The target is a lipocalin-like domain-containing protein from Bacteroidota, and the sequence shown may be one domain of it. Lipocalins are typically small barrels of β-strands, many of which carry greasy small molecules. Everything below, structures and effects on binding alike, comes from computation; nothing here has been measured.

Target sequence: MKKLILPILLLAFTLSGCYYDDGPVISLRTPEARLVNKWKYQKFTQNGMDITSTYAHSWAEFKKDKNASFYDDATDYSYYGTWEFSDDFKTLYIDYIDDSSNVWSVDYTILKLRNKEIWMTTDMGSVTQRIELVEY

The starting binder is a minibinder of 85 residues: QISLLEPFLQFFKRALKKVERKVSEADPEEVIEYIEDLFVRGEVQKEQGEQVLEEAGMEEEIEEYEKYAEEFEELLEEVLEKVES

Predicted starting complex, target first:
């Protein structure tokens, strides 16, 4: 289970004493706080082919409780799962849970993580995806 | 095994169900645009499913999966012809 690793990195972020619960005097967002949002697809390519237009009405949502949902307008269907970061926050692990309780895992490499913008890639051997998300 | 394919097989089935709704409810132009998007998405789904099967060592199932993807395309072409006629 990956959860022990994330708390350690969060603790390294919080160096101020009495401001720990709110963070330092300047407001720092954790990677998790940046991810927790509803997102739409600004760019989506697979093997270099731009398929963004086919995701124009689709969205992704990551919740604080570690749940994730992904709406695919091509099928009027939502996929559900869980998310978790690697210790260094460079990888986002998504576990999709199907209706039979089988788990399907995808690892996304994070290229950019801002309050309103995420860039990530995945490489599944012969299939490479690049995804840019913006705030919904 | 077949359970590893379940999410990818369901894409084709759900997409065809939405095609049926679009044909019955939407203007022909909207149906055509949606079907054009589905040709793209079907190829994306085929590539993803083939990769999953290859990583799982289920090489015999790749041919069956490709058959589903080909049948999906054939059904889309049939619907497109009917909408355009």

The site on the target lies mostly on strands, with loops and a short helical stretch at its edge. It has three characters. One region is rich in aromatic side chains: Tyr77, Tyr79, Tyr96 and Trp104. Another is acidic, with Asp72, Asp73 and Asp76. A third mixes nonpolar Met124 and Val127 with polar Gln46 and Gln129. The starting binder lays two helices here. On its first helix, Pro7, Phe11, Arg14, Lys18 and Arg21 run from Trp104 towards the acidic residues. On its second, Tyr34, Asp37, Val40, Arg41, Val44, Glu47, Gln48 and Gln51 run from the target's Thr54 region towards Met124.

What happens when the starting design takes tyrosine in place of Leu4 and lysine in place of Arg14? Leu4 has no steady contact with the target, while Arg14 lies against the target's Thr75 and Tyr77 and hydrogen-bonds to Tyr77. The pair is computed to be strongly unfavorable, so the starting design remains the best design so far. The model no longer settles on a way for the two proteins to dock, which leaves no new contacts to read. Lysine keeps arginine's positive charge, so lost charge is not the explanation, and the two replacements cannot be told apart.

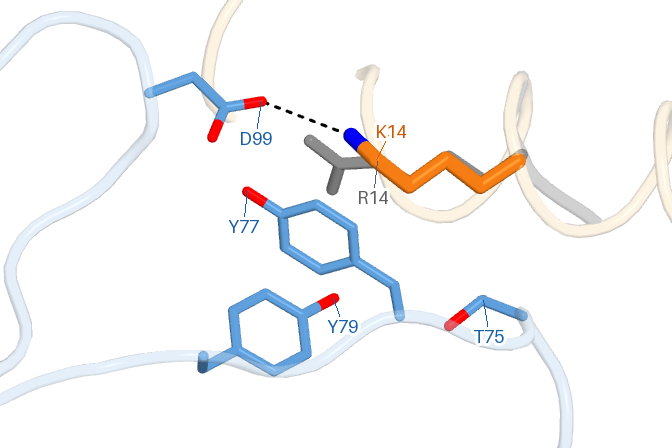
Close-up of lysine in place of Arg14, with the old side chain in gray, the new one in orange and the target's Thr75, Tyr77, Tyr79 and Asp99 in blue. Throughout, dashed lines are the polar contacts of just the one model drawn; the description keeps to bonds found in a majority of the models.

Can leucine stand in place of Phe11, whose ring rests on the target's Thr75? Predicted binding is far weaker, and the starting design stays in front. Again the model finds no dependable docked arrangement. Leucine is also nonpolar, so the likely loss is the size and aromatic character of phenylalanine.

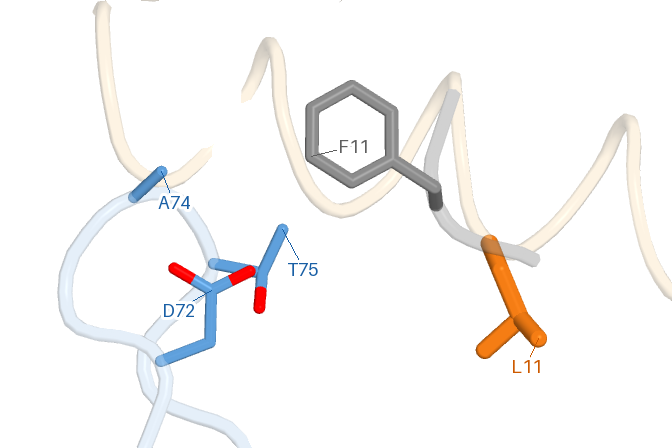
Close-up of leucine in place of Phe11, laid onto the earlier design's pose, with the target's Asp72, Ala74 and Thr75.

Suppose the starting design instead takes alanine in place of Phe11 and methionine in place of Arg14. The first old residue touches the target's Thr75; the second touches Thr75 and Tyr77 and hydrogen-bonds to Tyr77. Does the design tolerate both? No: predicted affinity is much lower, and the best design so far does not change. The docked pose is lost once more. Alanine removes nearly all of the phenylalanine's bulk, which may well matter, but methionine arrives at the same time and its share is unknown.

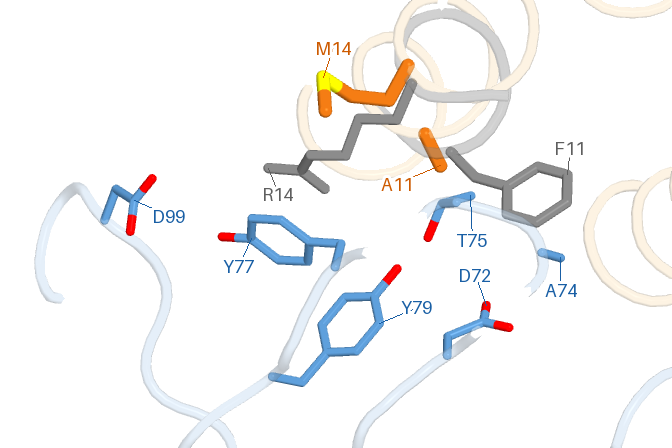
Close-up of methionine in place of Arg14 and alanine in place of Phe11, laid onto the earlier design's pose, with the target's Asp72, Ala74, Thr75, Tyr77, Tyr79 and Asp99.

What do isoleucine in place of Val44 and valine in place of Glu55 do together? Val44 sits against the target's Gln46 and Ile51, and its backbone hydrogen-bonds to Gln46; Glu55 only grazes Met124 and Gly125. The combination is predicted to be highly deleterious and is not carried forward. With no reliable pose, the contacts do not say why. The first replacement is a small change and the second removes a charge, but neither can be blamed on this evidence.

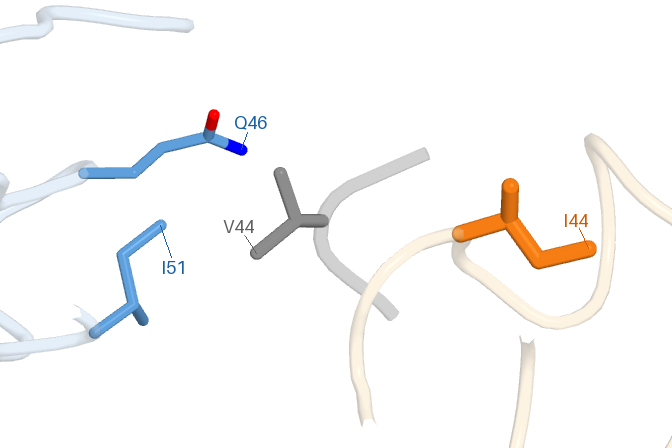
Close-up of isoleucine in place of Val44, laid onto the earlier design's pose, with the target's Gln46 and Ile51.

Is threonine in place of Asp37 a gain or a loss, given that Asp37 rests on the target's Thr54? It is computed to be favorable, by a plain margin, and the design with Thr37 becomes the best design so far. The new residue still rests on Thr54, so the contact itself hardly changes. A plausible reason is that threonine removes a negative charge that had no positive partner on the target.

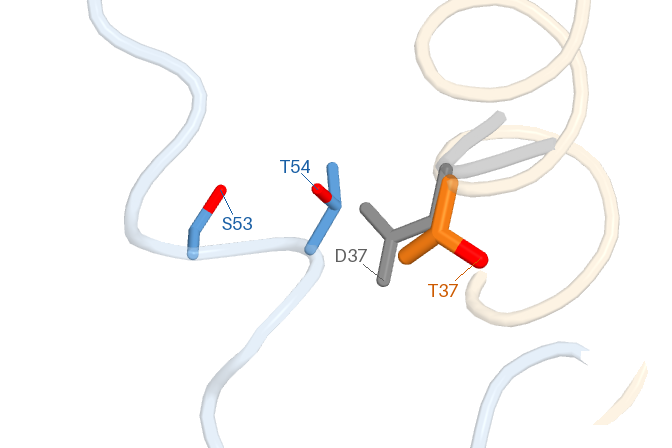
Close-up of threonine in place of Asp37, with the target's Ser53 and Thr54.

Now the design with Thr37 takes two replacements: phenylalanine in place of Gln48 and alanine in place of Gln51. Gln48 hydrogen-bonds to the target's Gln46. Gln51 lies along Met124, Gly125, Ser126 and Val127 and hydrogen-bonds to Ser126 and to the backbone of Met124. Is it worth giving up these polar links? Predicted binding is much stronger, and this becomes the best design so far. Phe48 now packs against the target's Val106, Met124 and Gln129, and Ala51 against Val127. On the first helix, Ile2, Leu4 and Pro7 gain contacts around Asn102 and Trp104, while Arg14 loses a salt bridge with Asp99 and Val44 loses its packing on Gln46. The likely reason is that nonpolar side chains suit this partly nonpolar patch, although the two replacements are never separated.

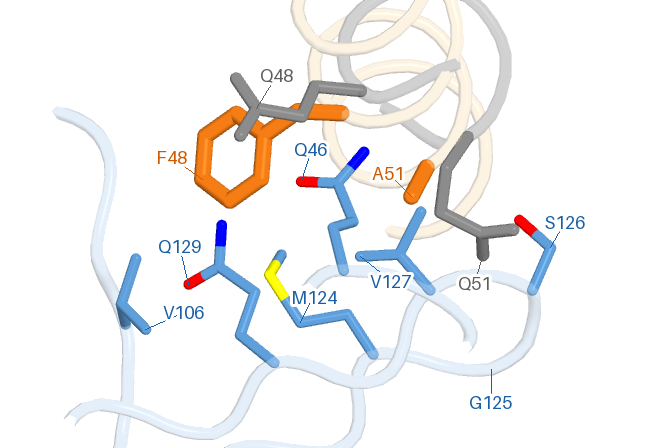
Close-up of alanine in place of Gln51 and phenylalanine in place of Gln48, with the target's Gln46, Val106, Met124, Gly125, Ser126, Val127 and Gln129.

Could histidine do the work of Arg41? The arginine packs on the target's Thr54, Tyr55 and Ala74, hydrogen-bonds to Tyr55 and forms a salt bridge with Asp72. Histidine is computed to be strongly unfavorable here, so Arg41 stays. His41 still packs on the same three residues, but the hydrogen bond and the salt bridge are gone, and the binder's Tyr34 no longer packs on Ala74. Histidine is shorter and usually uncharged, so it probably cannot replace arginine's pairing with Asp72.

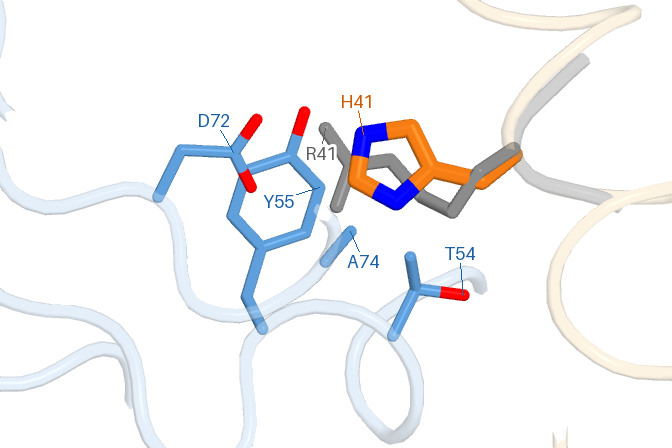
Close-up of histidine in place of Arg41, with the target's Thr54, Tyr55, Asp72 and Ala74.

Does lysine serve better in place of Arg41, when tyrosine also comes in place of the binder's Glu55? Arg41 has the contacts just described, and Glu55 barely reaches the target's Met124. Predicted affinity falls steeply, and the best design so far is kept. No trustworthy pose emerges. Because lysine carries the same charge as arginine, charge alone may not be enough at position 41, but the tyrosine at 55 could equally be the cause.

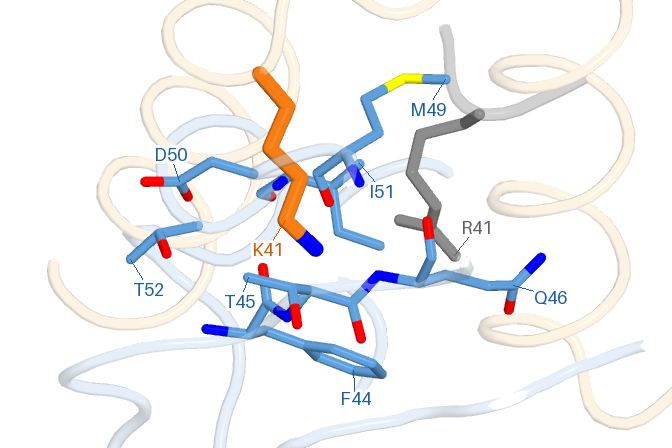
Close-up of lysine in place of Arg41, laid onto the earlier design's pose, with the target's Phe44, Thr45, Gln46, Met49, Asp50, Ile51 and Thr52.

Val40 packs on the target's Ile51 and Thr54. Would tyrosine in place of Val40 find more to hold? Predicted binding is far weaker, and the valine remains. Tyr40 gives up both contacts and only brushes Met49, while Val44 regains packing on Gln46. The larger, more polar ring probably does not fit where the compact valine did.

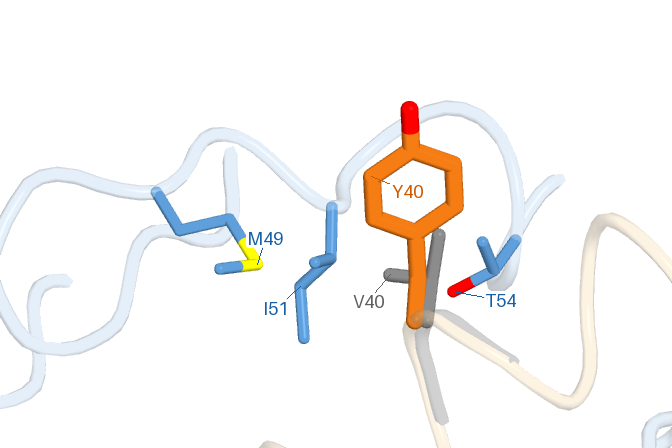
Close-up of tyrosine in place of Val40, with the target's Met49, Ile51 and Thr54.

What follows from tryptophan in place of Lys18? The lysine packs on the target's Asp76, pairs with its charge and hydrogen-bonds to the backbone of Asp73. The replacement is predicted to be severely deleterious and is dropped. Trp18 still packs on Asp76 but makes neither polar link. Elsewhere, Ile2 and Leu4 lose their contacts with Asn102 and Trp104, while Val44 gains packing on Gln46 and Glu55 a hydrogen bond to the backbone of Gly125. A neutral ring cannot answer the acidic residues here, which is the likeliest reason.

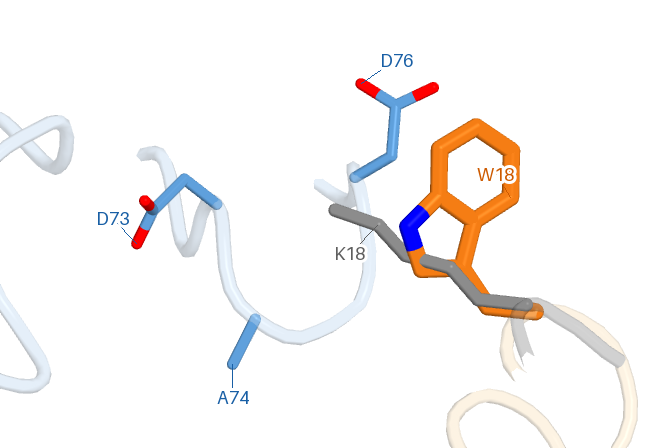
Close-up of tryptophan in place of Lys18, with the target's Asp73, Ala74 and Asp76.

At the other end of the first helix, Pro7 touches the target's Asp98, Asn102 and Trp104. Does phenylalanine in place of Pro7 improve on that? It is predicted to be beneficial, by a plain margin, and the design with Phe7 becomes the best design so far. Phe7 packs on Tyr79, Tyr96, Val103 and Trp104. Nearby, Gln1 now packs on and hydrogen-bonds to Ser101, and Ile2 exchanges Asn102 for Asp98. An aromatic ring probably suits this cluster of aromatic side chains.

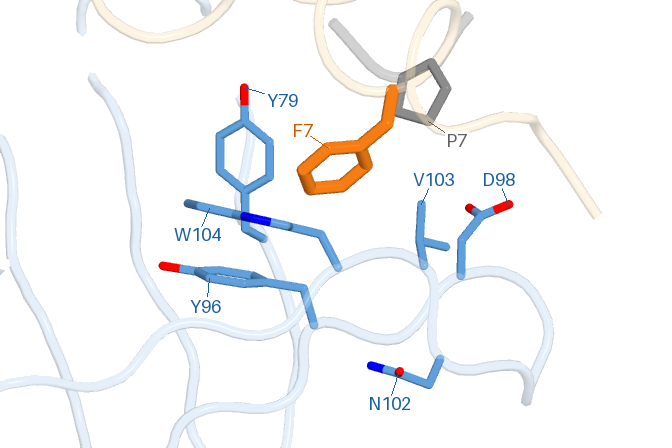
Close-up of phenylalanine in place of Pro7, with the target's Tyr79, Tyr96, Asp98, Asn102, Val103 and Trp104.

With Phe7 in place, can isoleucine replace Phe11, which still rests on the target's Thr75? Predicted affinity is lower, plainly though not drastically, and Phe11 is retained. Ile11 actually touches more, reaching Tyr77 and Tyr79 as well as Thr75, so its own contacts do not explain the loss. Farther away, Ile2 loses Val103 and Lys18 loses its salt bridge with Asp76, and the latter may contribute.

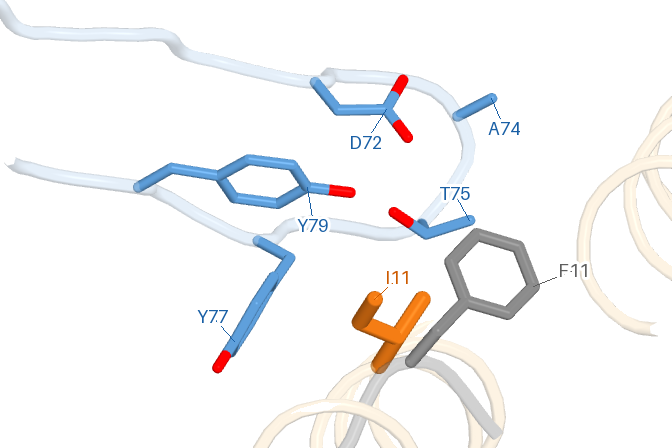
Close-up of isoleucine in place of Phe11, with the target's Asp72, Ala74, Thr75, Tyr77 and Tyr79.

How does isoleucine in place of Val44 fare by itself? Val44 packs on the target's Gln46 and Ile51, and its backbone hydrogen-bonds to Gln46. The replacement is predicted to be neutral, and the valine is kept. Ile44 preserves every one of those contacts, as might be expected of such a similar side chain. That makes isoleucine a less likely culprit in the earlier pairing with valine at 55, although the surrounding design has changed since.

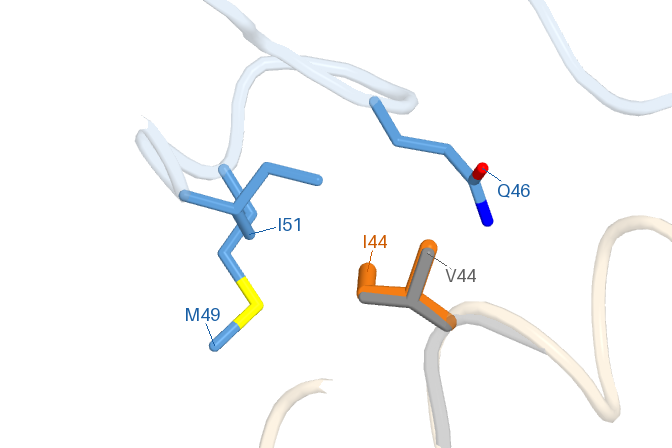
Close-up of isoleucine in place of Val44, with the target's Gln46, Met49 and Ile51.

What if both rings on the first helix go, with serine in place of Phe7 and alanine in place of Phe11? Phe7 packs on the target's Tyr79, Tyr96, Val103 and Trp104, and Phe11 on Thr75. Together the replacements are computed to be very unfavorable, and the best design so far stands. Ser7 hydrogen-bonds to Asp98 and Asn102, and Ala11 scarcely meets Thr75. The backbones of Ile2 and Ser3 gain hydrogen bonds to Asn102, and Ile2 shifts from Asp98 to Ser100, but Gln1 loses Ser101. New polar links apparently do not repay the lost nonpolar bulk, though the two positions cannot be weighed separately.

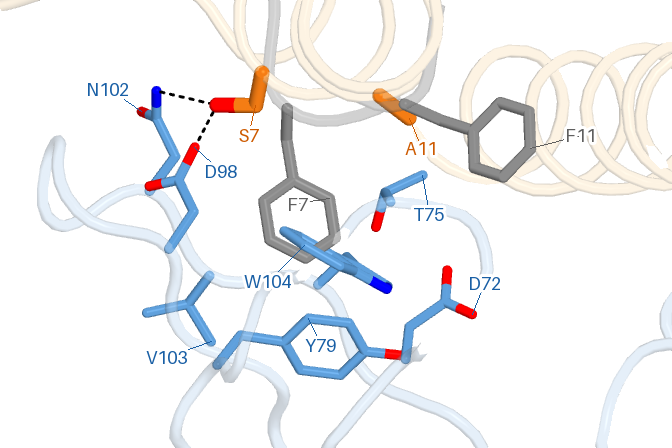
Close-up of serine in place of Phe7 and alanine in place of Phe11, with the target's Asp72, Thr75, Tyr79, Asp98, Asn102, Val103 and Trp104.

Arg14 packs on the target's Thr75 and Tyr77 and hydrogen-bonds to Tyr77. Is glutamine in place of Arg14 enough? Predicted binding is essentially unchanged, so the arginine stays. Gln14 keeps the packing but loses the hydrogen bond, and Phe48 trades Val127 for Thr122. The retained packing may be what matters more at this position.

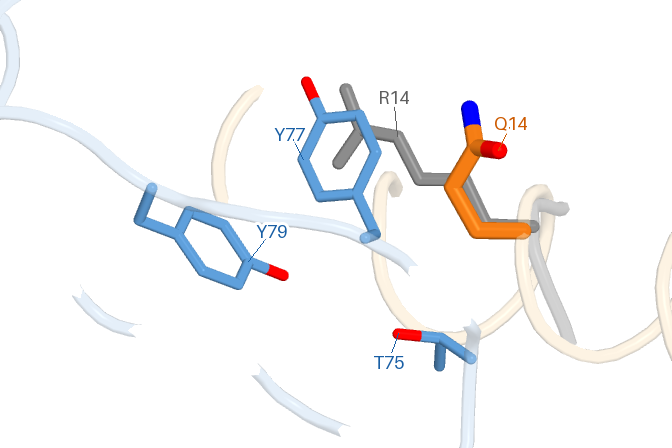
Close-up of glutamine in place of Arg14, with the target's Thr75, Tyr77 and Tyr79.

Finally for this helix, what does arginine in place of Phe8 cost, when Phe8 packs on the target's Trp104? Almost nothing: the replacement is predicted to be neutral and is not adopted. Arg8 hardly meets Trp104, Ile2 loses Val103, and Phe48 again trades Val127 for Thr122. Phe8's contact is probably a minor one, with other residues also covering Trp104.

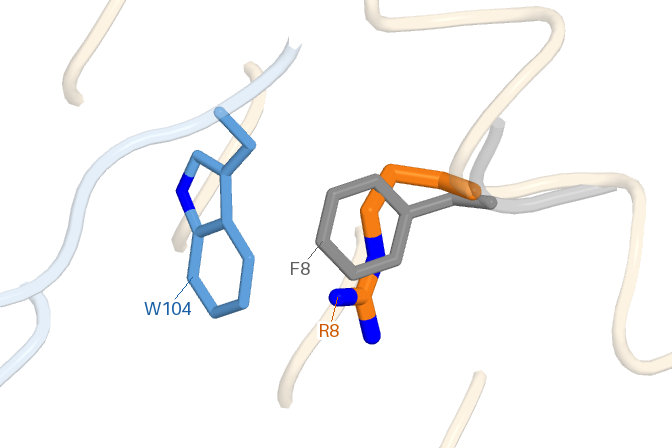
Close-up of arginine in place of Phe8, with the target's Trp104.

The best design overall is therefore the one carrying Phe7, Thr37, Phe48 and Ala51, and its predicted binding is much stronger than that of the starting design. Its sequence is: QISLLEFFLQFFKRALKKVERKVSEADPEEVIEYIETLFVRGEVQKEFGEAVLEEAGMEEEIEEYEKYAEEFEELLEEVLEKVES

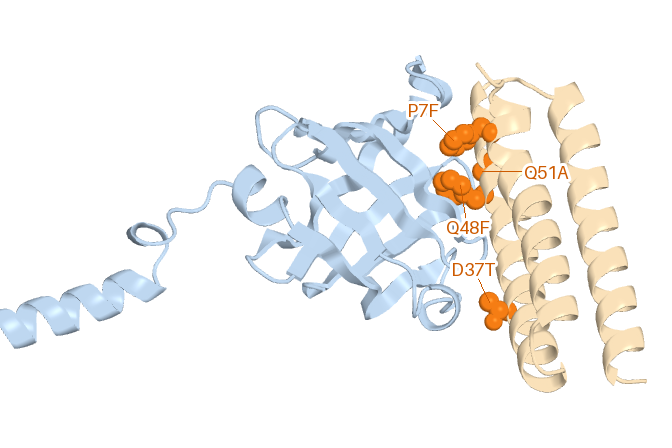
The whole final complex, with the target in pale blue, the binder in pale orange and the side chains that differ from the start as orange spheres.

What, then, does this target want from a binder? The predictions favor aromatic side chains on the first helix: phenylalanine at 7, near Tyr79, Tyr96 and Trp104, and phenylalanine at 11, on Thr75. Leucine and isoleucine at 11 are each predicted to weaken binding, and alanine there does badly in both pairings tried. Beside the acidic residues, the predictions favor lysine at 18 and arginine at 41; tryptophan and histidine, which give up the salt bridges, are to be avoided. Lysine at 41 remains unresolved, since it was tried only with another replacement.

On the second helix, a compact valine suits position 40 and tyrosine does not. Position 44 accepts valine or isoleucine, and uncharged threonine is favored over aspartate at 37. Phenylalanine at 48 with alanine at 51 is strongly favored as a pair near Met124 and Val127, with the credit undivided. Positions 8 and 14 look more forgiving, at least towards arginine and glutamine respectively. Changes at 55 appear only in losing pairs, so caution is wiser there than a rule.